# Shaping a minibinder against a Uma2 family endonuclease

The target is a Uma2 family endonuclease, possibly a single domain, from an unclassified Okeania. Its binding site combines a helical surface with a neighboring strand.

Target sequence: MTQALYRTSFSDFDEFINWYPEESEYHYELHNGVVTQMPKPRGQHSQIAGFLIAELSLEIRHLGLPYFIPKECIVKTDNLSGYEPDVIVVNRDFIQNEPRWEKESTLINPHSALQFELQHTTKKLVYLIK

The starting minibinder, 64 residues long, lays its second helix across that surface and pairs its second strand with the target's.

Starting sequence: SEEEEIEKEAEKLAEEILNSPDGYFSIFVKDKDDLEKILKILAKLAKKLLKKLTKPRRIIIKIE

In silico complex, binder last:
Amino acid sequence: MTQALYRTSFSDFDEFINWYPEESEYHYELHNGVVTQMPKPRGQHSQIAGFLIAELSLEIRHLGLPYFIPKECIVKTDNLSGYEPDVIVVNRDFIQNEPRWEKESTLINPHSALQFELQHTTKKLVYLIK
Amino acid sequence: SEEEEIEKEAEKLAEEILNSPDGYFSIFVKDKDDLEKILKILAKLAKKLLKKLTKPRRIIIKIE
Repeated sequence: MTQALYRTSFSDFDEFINWYPEESEYHYELHNGVVTQMPKPRGQHSQIAGFLIAELSLEIRHLGLPYFIPKECIVKTDNLSGYEPDVIVVNRDFIQNEPRWEKESTLINPHSALQFELQHTTKKLVYLIK
Repeated sequence: SEEEEIEKEAEKLAEEILNSPDGYFSIFVKDKDDLEKILKILAKLAKKLLKKLTKPRRIIIKIE
């Protein structure tokens, strides 16, 4: 059995996004140049994410904020890394500065965003790359 | 009351996150905790952060 698709690596983020299958049945992230195929979300994580999306969408509408919550997107964190947040609130005004948004649902420029990630806690995570 | 406790906890978390220098914060939740109460806290927290969104913030919710 081959795992070649799961061992793909890239020298920069743009190569990863160019590679990303347009109609993939799997979701992928890039971690330090290495492609990771993401597992289906745990039920509890999906429930929490769905609840947050609903509550935040209502608040955005009620307050008339220039924000939206895409169903899914990839956020670049550095030249060798990018991930798919479980929930993200994006400022609509920044989308015009996002060259990969329309076709690839990908955010590559610094912007104000509120992001949530649900994780199973067998391991401590690296918190921040400035 | 439970609602007051939820509001108090959400406010406490919001203050901790907003005072964090990194824009990056982890919240720990036990698998045994009352999920409905946790969801209410997270919703109030998220709304508080949304109103004060001045820089990118990433919140990690770690479930044991």

All structures here are computed, so every effect on binding is a prediction rather than a measurement. Mutations are always in the binder, and each mutant is made from, and compared with, the best design so far.

## The helix and its surroundings

Problem: Leu35 rests on target Ile48, and Glu64 grazes target Thr121. What do Leu35 to Gln and Glu64 to Met do?

Solution: Computed binding holds level, and neither is kept. Gln35 only brushes target Gln44, while Met64 settles against target Thr121, perhaps offsetting the loss.

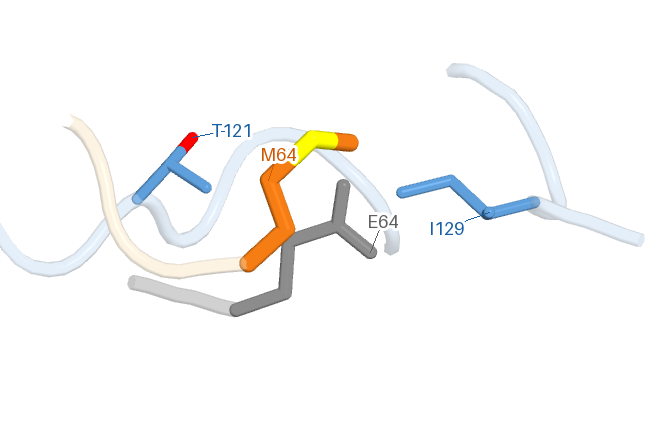
Glu64 to Met near target Thr121 and Ile129, with the old side chain gray, the new one orange and target residues blue. In every panel, a dashed line is a polar contact in that particular model; only those that persist from model to model count as bonds in the text.

Problem: Leu50 touches target Leu56, Glu59, Tyr67 and Val89, while Leu53 touches target Tyr67 and Ser112 through Leu114. How do Leu50 to Lys and Leu53 to Ile fare?

Solution: The mutant ranks lower. The binder shifts, leaving Lys50 a backbone hydrogen bond with target Tyr67, and Ile53 only target Ser112. Lost hydrophobic packing is the likely cost.

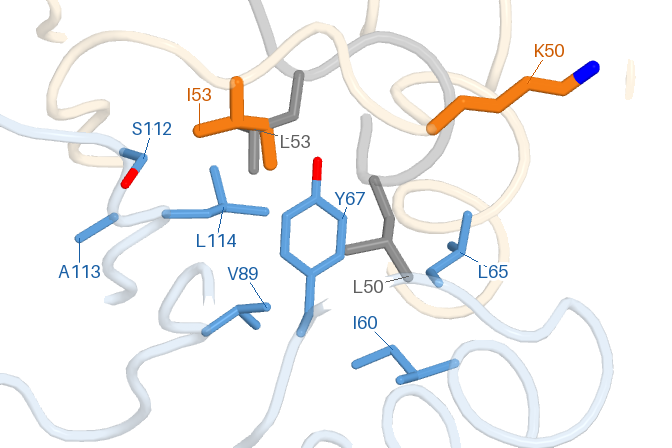
Leu50 to Lys and Leu53 to Ile near target Tyr67, Val89 and Leu114.

Problem: Leu39 lies against target Ile48 and Phe51. What follows from Leu39 to Lys?

Solution: Computed binding goes up, and Lys39 is carried forward. It keeps both partners, while binder Leu35 gains target Gln44 and binder Ile61 gains target Phe116. Lysine's hydrocarbon stem can stand in for leucine, though that alone does not explain the gain.

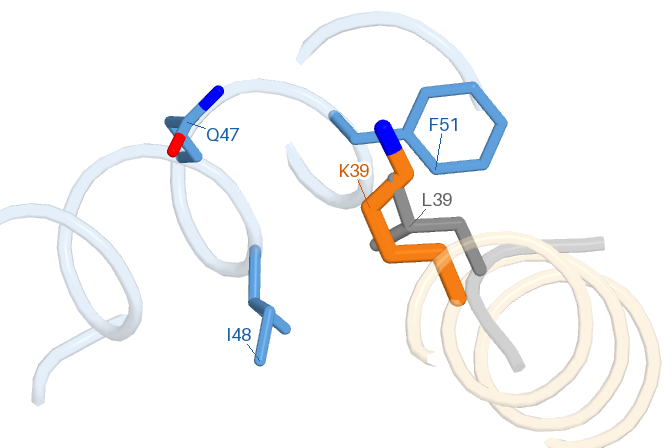
Leu39 to Lys beside target Gln47, Ile48 and Phe51.

Problem: Ala46 meets target Leu56 and Phe116. What about Ala46 to Glu?

Solution: It is predicted to diminish binding. Glu46 touches target Glu55 and Leu56 and hydrogen-bonds to the latter's backbone, but leaves Phe116, and other helix contacts slip. A larger, charged group probably suits this snug hydrophobic spot poorly.

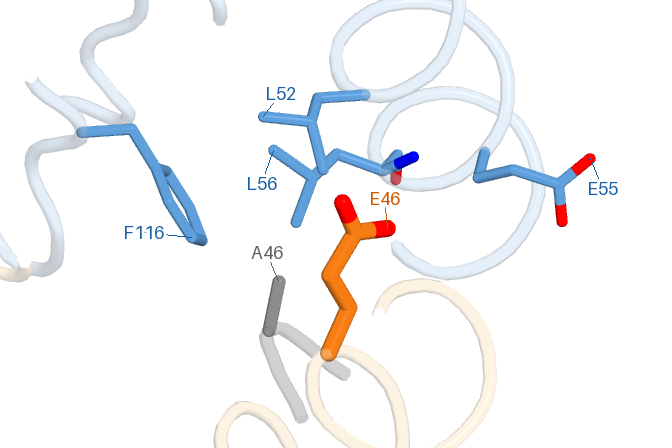
Ala46 to Glu among target Leu52, Glu55, Leu56 and Phe116.

Problem: Leu49 leans on target Leu114. How does Leu49 to Phe compare?

Solution: Computed binding goes down sharply. Phe49 touches the same partner, so the contacts offer no explanation, though the rigid ring may fit badly.

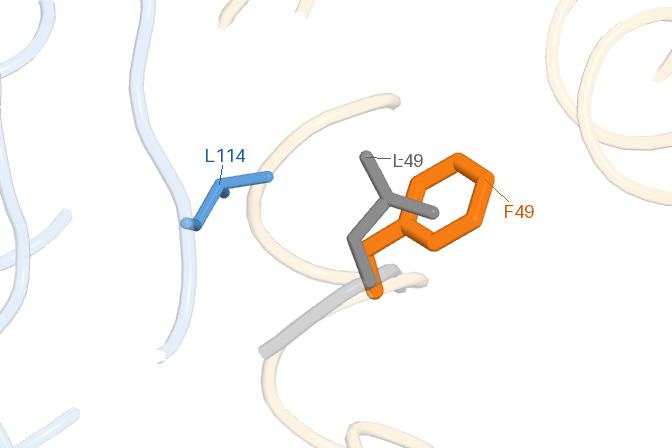
Leu49 to Phe beside target Leu114.

## The strand and its flanking loops

Problem: Pro56 sits against target His111, and Glu64 skims target His120 and Thr121. What happens with Pro56 to Met and Glu64 to His?

Solution: This mutant ranks far lower. The binder moves, with His64 engaging target Glu117 through Gln119 and Met56 finding no lasting partner. Losing proline may loosen the loop leading into the strand.

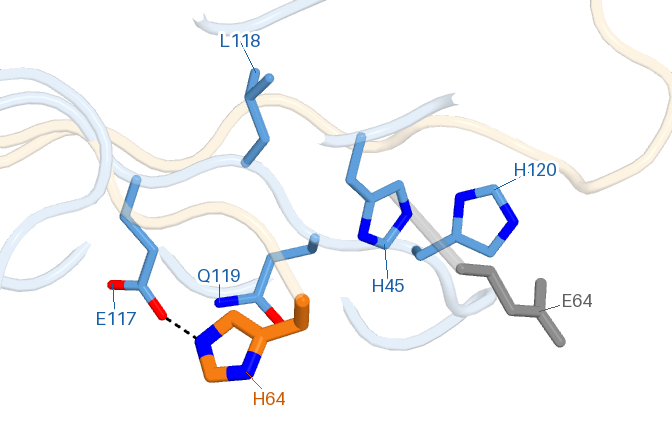
Glu64 to His near target Glu117, Leu118 and Gln119, with the old binder overlaid on the new pose.

Problem: Lys62 touches target Thr121, and Ile63 makes backbone hydrogen bonds with target Gln119 and Thr121. What do Lys62 to Asn and Ile63 to Phe bring?

Solution: Together they are predicted to boost binding, and both are kept. Asn62 hydrogen-bonds to target Gln119, while Phe63 reaches target His45, Ile48 and Leu118. The polar bond, the ring bridging target helix and strand, or both could be responsible.

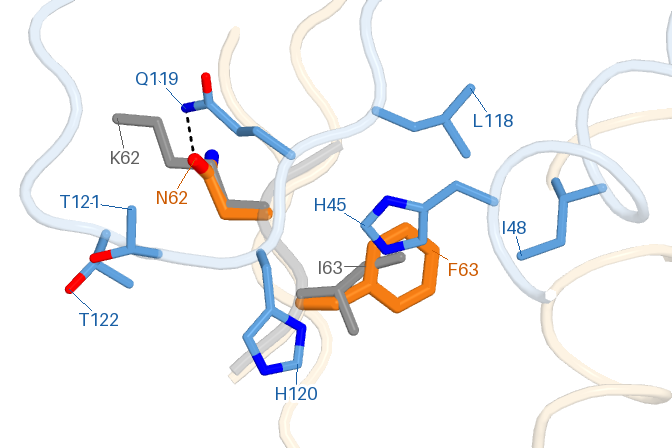
Lys62 to Asn and Ile63 to Phe near target His45, Ile48, Leu118 and Gln119.

Problem: Ile59 and Ile61 pair with the backbone of target Gln115, Glu117 and Gln119, and Ile59 also touches target Phe116. How do Ile59 to Gln and Ile61 to Thr fare?

Solution: They are predicted to be very damaging. Both positions disengage, and the binder shifts so that its Ile27 pairs with the target strand instead. Hydrophobic side chains probably hold the original pairing in place.

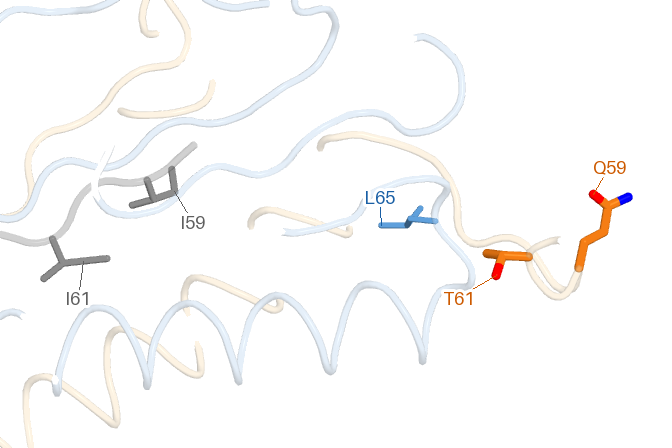
Ile59 to Gln and Ile61 to Thr with target Leu65, the old binder overlaid on the new pose.

## Across helix and strand

Problem: Lys39 contacts target Ile48 and Phe51, while Lys47 touches target Glu59 and forms a salt bridge with Glu55. What comes of Lys39 to Phe and Lys47 to Arg?

Solution: The ranking hardly moves, so both lysines stay. Phe39 adds target Gln47, and Arg47 keeps target Glu59 but loses the bridge. The effects may cancel.

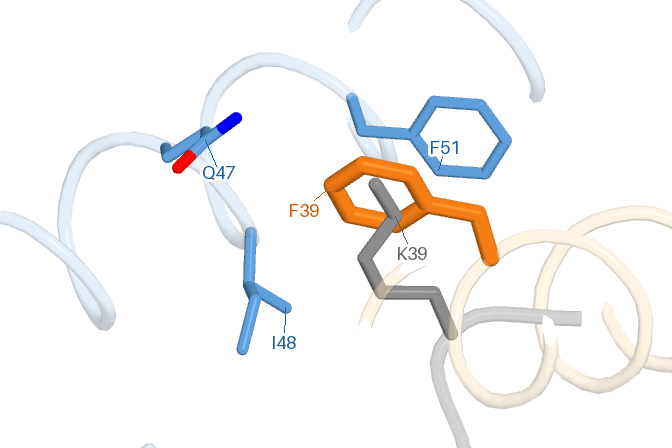
Lys39 to Phe beside target Gln47, Ile48 and Phe51.

Problem: Ala46 touches target Leu56 and Phe116, and Phe63 touches target His45, Ile48 and Leu118. What about Ala46 to Gly with Phe63 to Met?

Solution: The pair is predicted to be tolerated, but is not kept. Gly46 makes only faint contact, while Met63 meets target Gln44 and Ile48 and retains backbone pairing. Methionine plausibly supplies similar hydrophobic bulk.

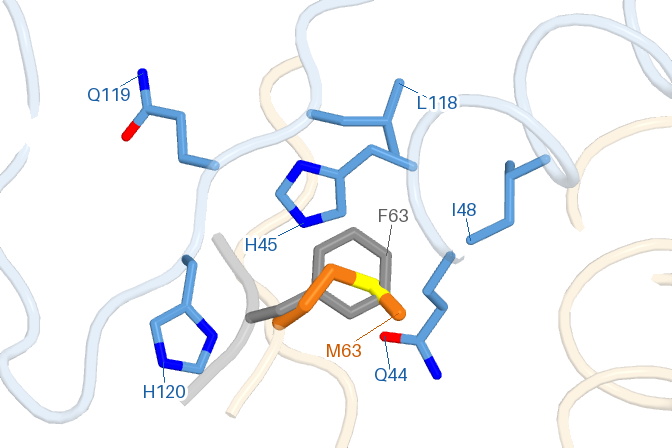
Phe63 to Met near target Gln44, His45, Ile48 and Leu118.

Problem: Tyr24 has no consistent target partner, and Ile60 lies across target Glu117 and Gln119. Do Tyr24 to Lys and Ile60 to Thr matter?

Solution: Computed binding is about unchanged, and neither is retained. Lys24 grazes target Lys130, and Thr60 keeps target Gln119. Threonine, branched like isoleucine, probably preserves the strand.

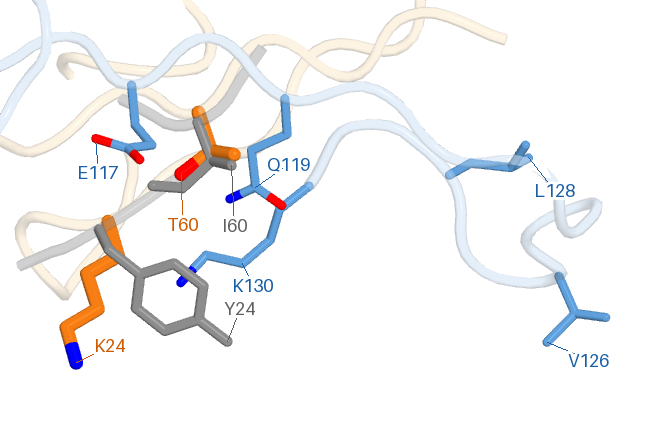
Tyr24 to Lys and Ile60 to Thr with target Glu117, Gln119 and Lys130.

Problem: Ile61 shares backbone hydrogen bonds with target Glu117 and Gln119. What does Ile61 to Pro do?

Solution: Computed binding goes far down. The binder shifts, and Pro61 holds no stable contact. Proline lacks a backbone amide hydrogen, which likely breaks the pairing.

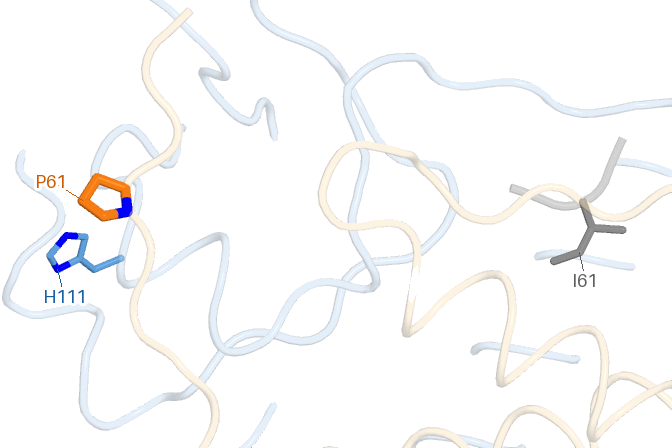
Ile61 to Pro with target His111, the old binder overlaid on the new pose.

## The connecting loop and the segments it joins

Problem: Pro56 rests on target His111. How does Pro56 to Glu fare?

Solution: It ranks far lower. The binder sits differently, with Glu56 unengaged. Both replacements of this proline accompany a displaced binder, suggesting that its ring sets the loop's shape.

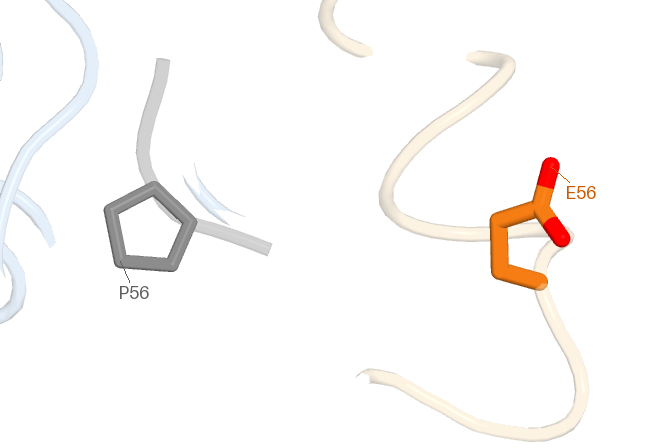
Pro56 to Glu, with the old binder overlaid on the new pose and no target residue near enough to draw.

Problem: Leu35 touches target Gln44 and Ile48, and Glu64 skims target His120. What follows from Leu35 to Tyr and Glu64 to Asp?

Solution: The mutant ranks about level and is set aside. Tyr35 keeps only target Gln44, and Asp64 brushes target His120 and Thr121. Both positions seem peripheral.

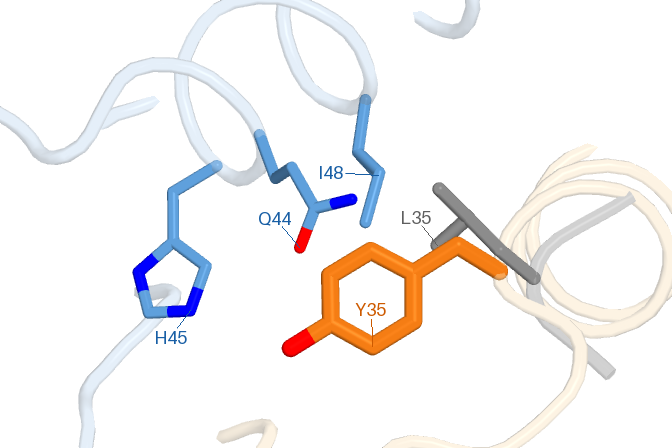
Leu35 to Tyr beside target Gln44, His45 and Ile48.

Problem: Arg58 contacts target Tyr83 and Gln115, and Ile60 contacts target Glu117 and Gln119. What about Arg58 to Lys with Ile60 to Pro?

Solution: They are predicted to diminish binding greatly. Lys58 loses target Tyr83, and Pro60 scarcely reaches its partners. Since threonine is tolerated at 60, strand distortion by proline is a likely cause, though Lys58 may contribute.

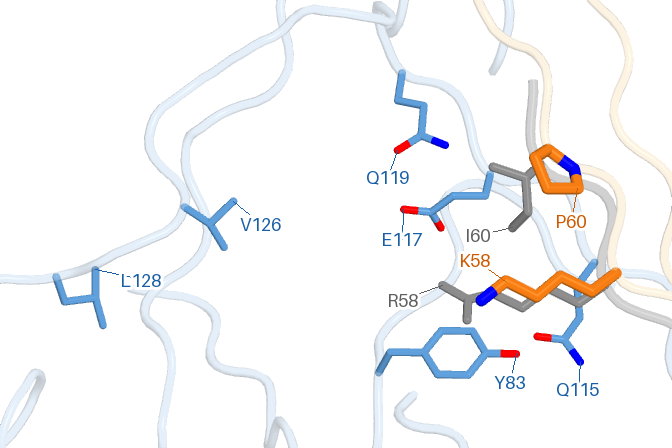
Arg58 to Lys and Ile60 to Pro near target Tyr83, Gln115, Glu117 and Gln119.

Problem: Tyr24 lacks a regular partner, while Ala46 meets target Leu56 and Phe116. How do Tyr24 to Glu and Ala46 to Tyr compare?

Solution: Computed binding goes down steeply. Glu24 stays unengaged, and Tyr46 adds target Leu52, but the binder's loop and strand lose contacts. The bulky ring may wedge the surfaces apart, although Glu24 cannot be excluded.

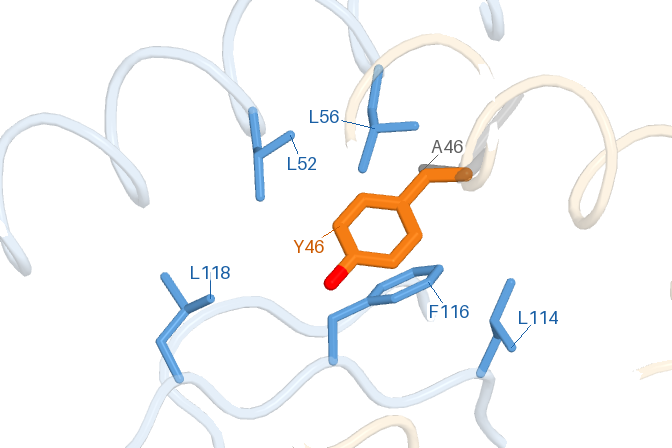
Ala46 to Tyr among target Leu52, Leu56 and Phe116.

Problem: Lys55 grazes target Ser112 and Ala113, and Arg57 pairs with the backbone of target Ala113 and Gln115. What do Lys55 to Arg and Arg57 to Leu do?

Solution: They are predicted to be advantageous, and both are kept. Arg55 remains marginal, while Leu57 preserves the pairing and adds target Leu114. Binder Arg58 gains a hydrogen bond to target Tyr83, and binder Pro56 leaves target His111. The added hydrophobic contact plausibly helps, but neither mutation is tested alone.

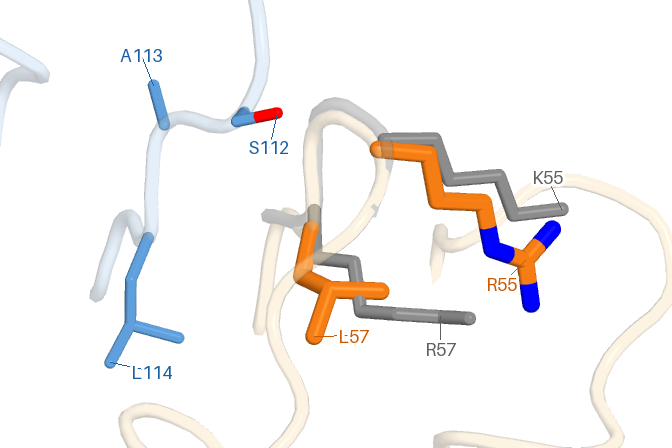
Lys55 to Arg and Arg57 to Leu beside target Ser112, Ala113 and Leu114.

## The whole interface

The best design overall carries Lys39, Arg55, Leu57, Asn62 and Phe63. It ranks far higher than the start, with a confidently predicted interface.

Final sequence: SEEEEIEKEAEKLAEEILNSPDGYFSIFVKDKDDLEKIKKILAKLAKKLLKKLTRPLRIIINFE

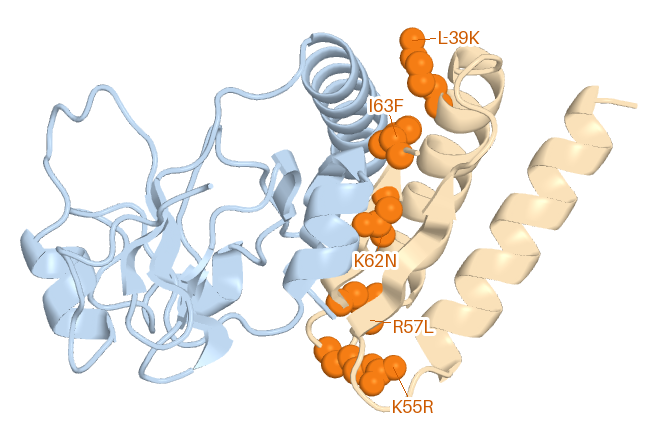
The final complex, with the target pale blue, the binder pale orange and side chains that differ from the start as orange spheres.

The predictions favor a binder strand that pairs with target Ala113 through Thr121. Hydrophobic side chains at binder positions 57, 59, 61 and 63 cover target Leu114, Phe116, Leu118 and Ile48, while binder Arg58 and Asn62 add polar bonds.

Along the binder's helix and loop, they favor a small residue at 46, leucines at 49, 50 and 53, and proline at 56. Lysine is preferred to leucine at 39, and position 35 appears forgiving. They argue against bulk or charge at 46, phenylalanine at 49, polar replacements in the hydrophobic contacts at 50, 59 and 61, and proline within the pairing strand.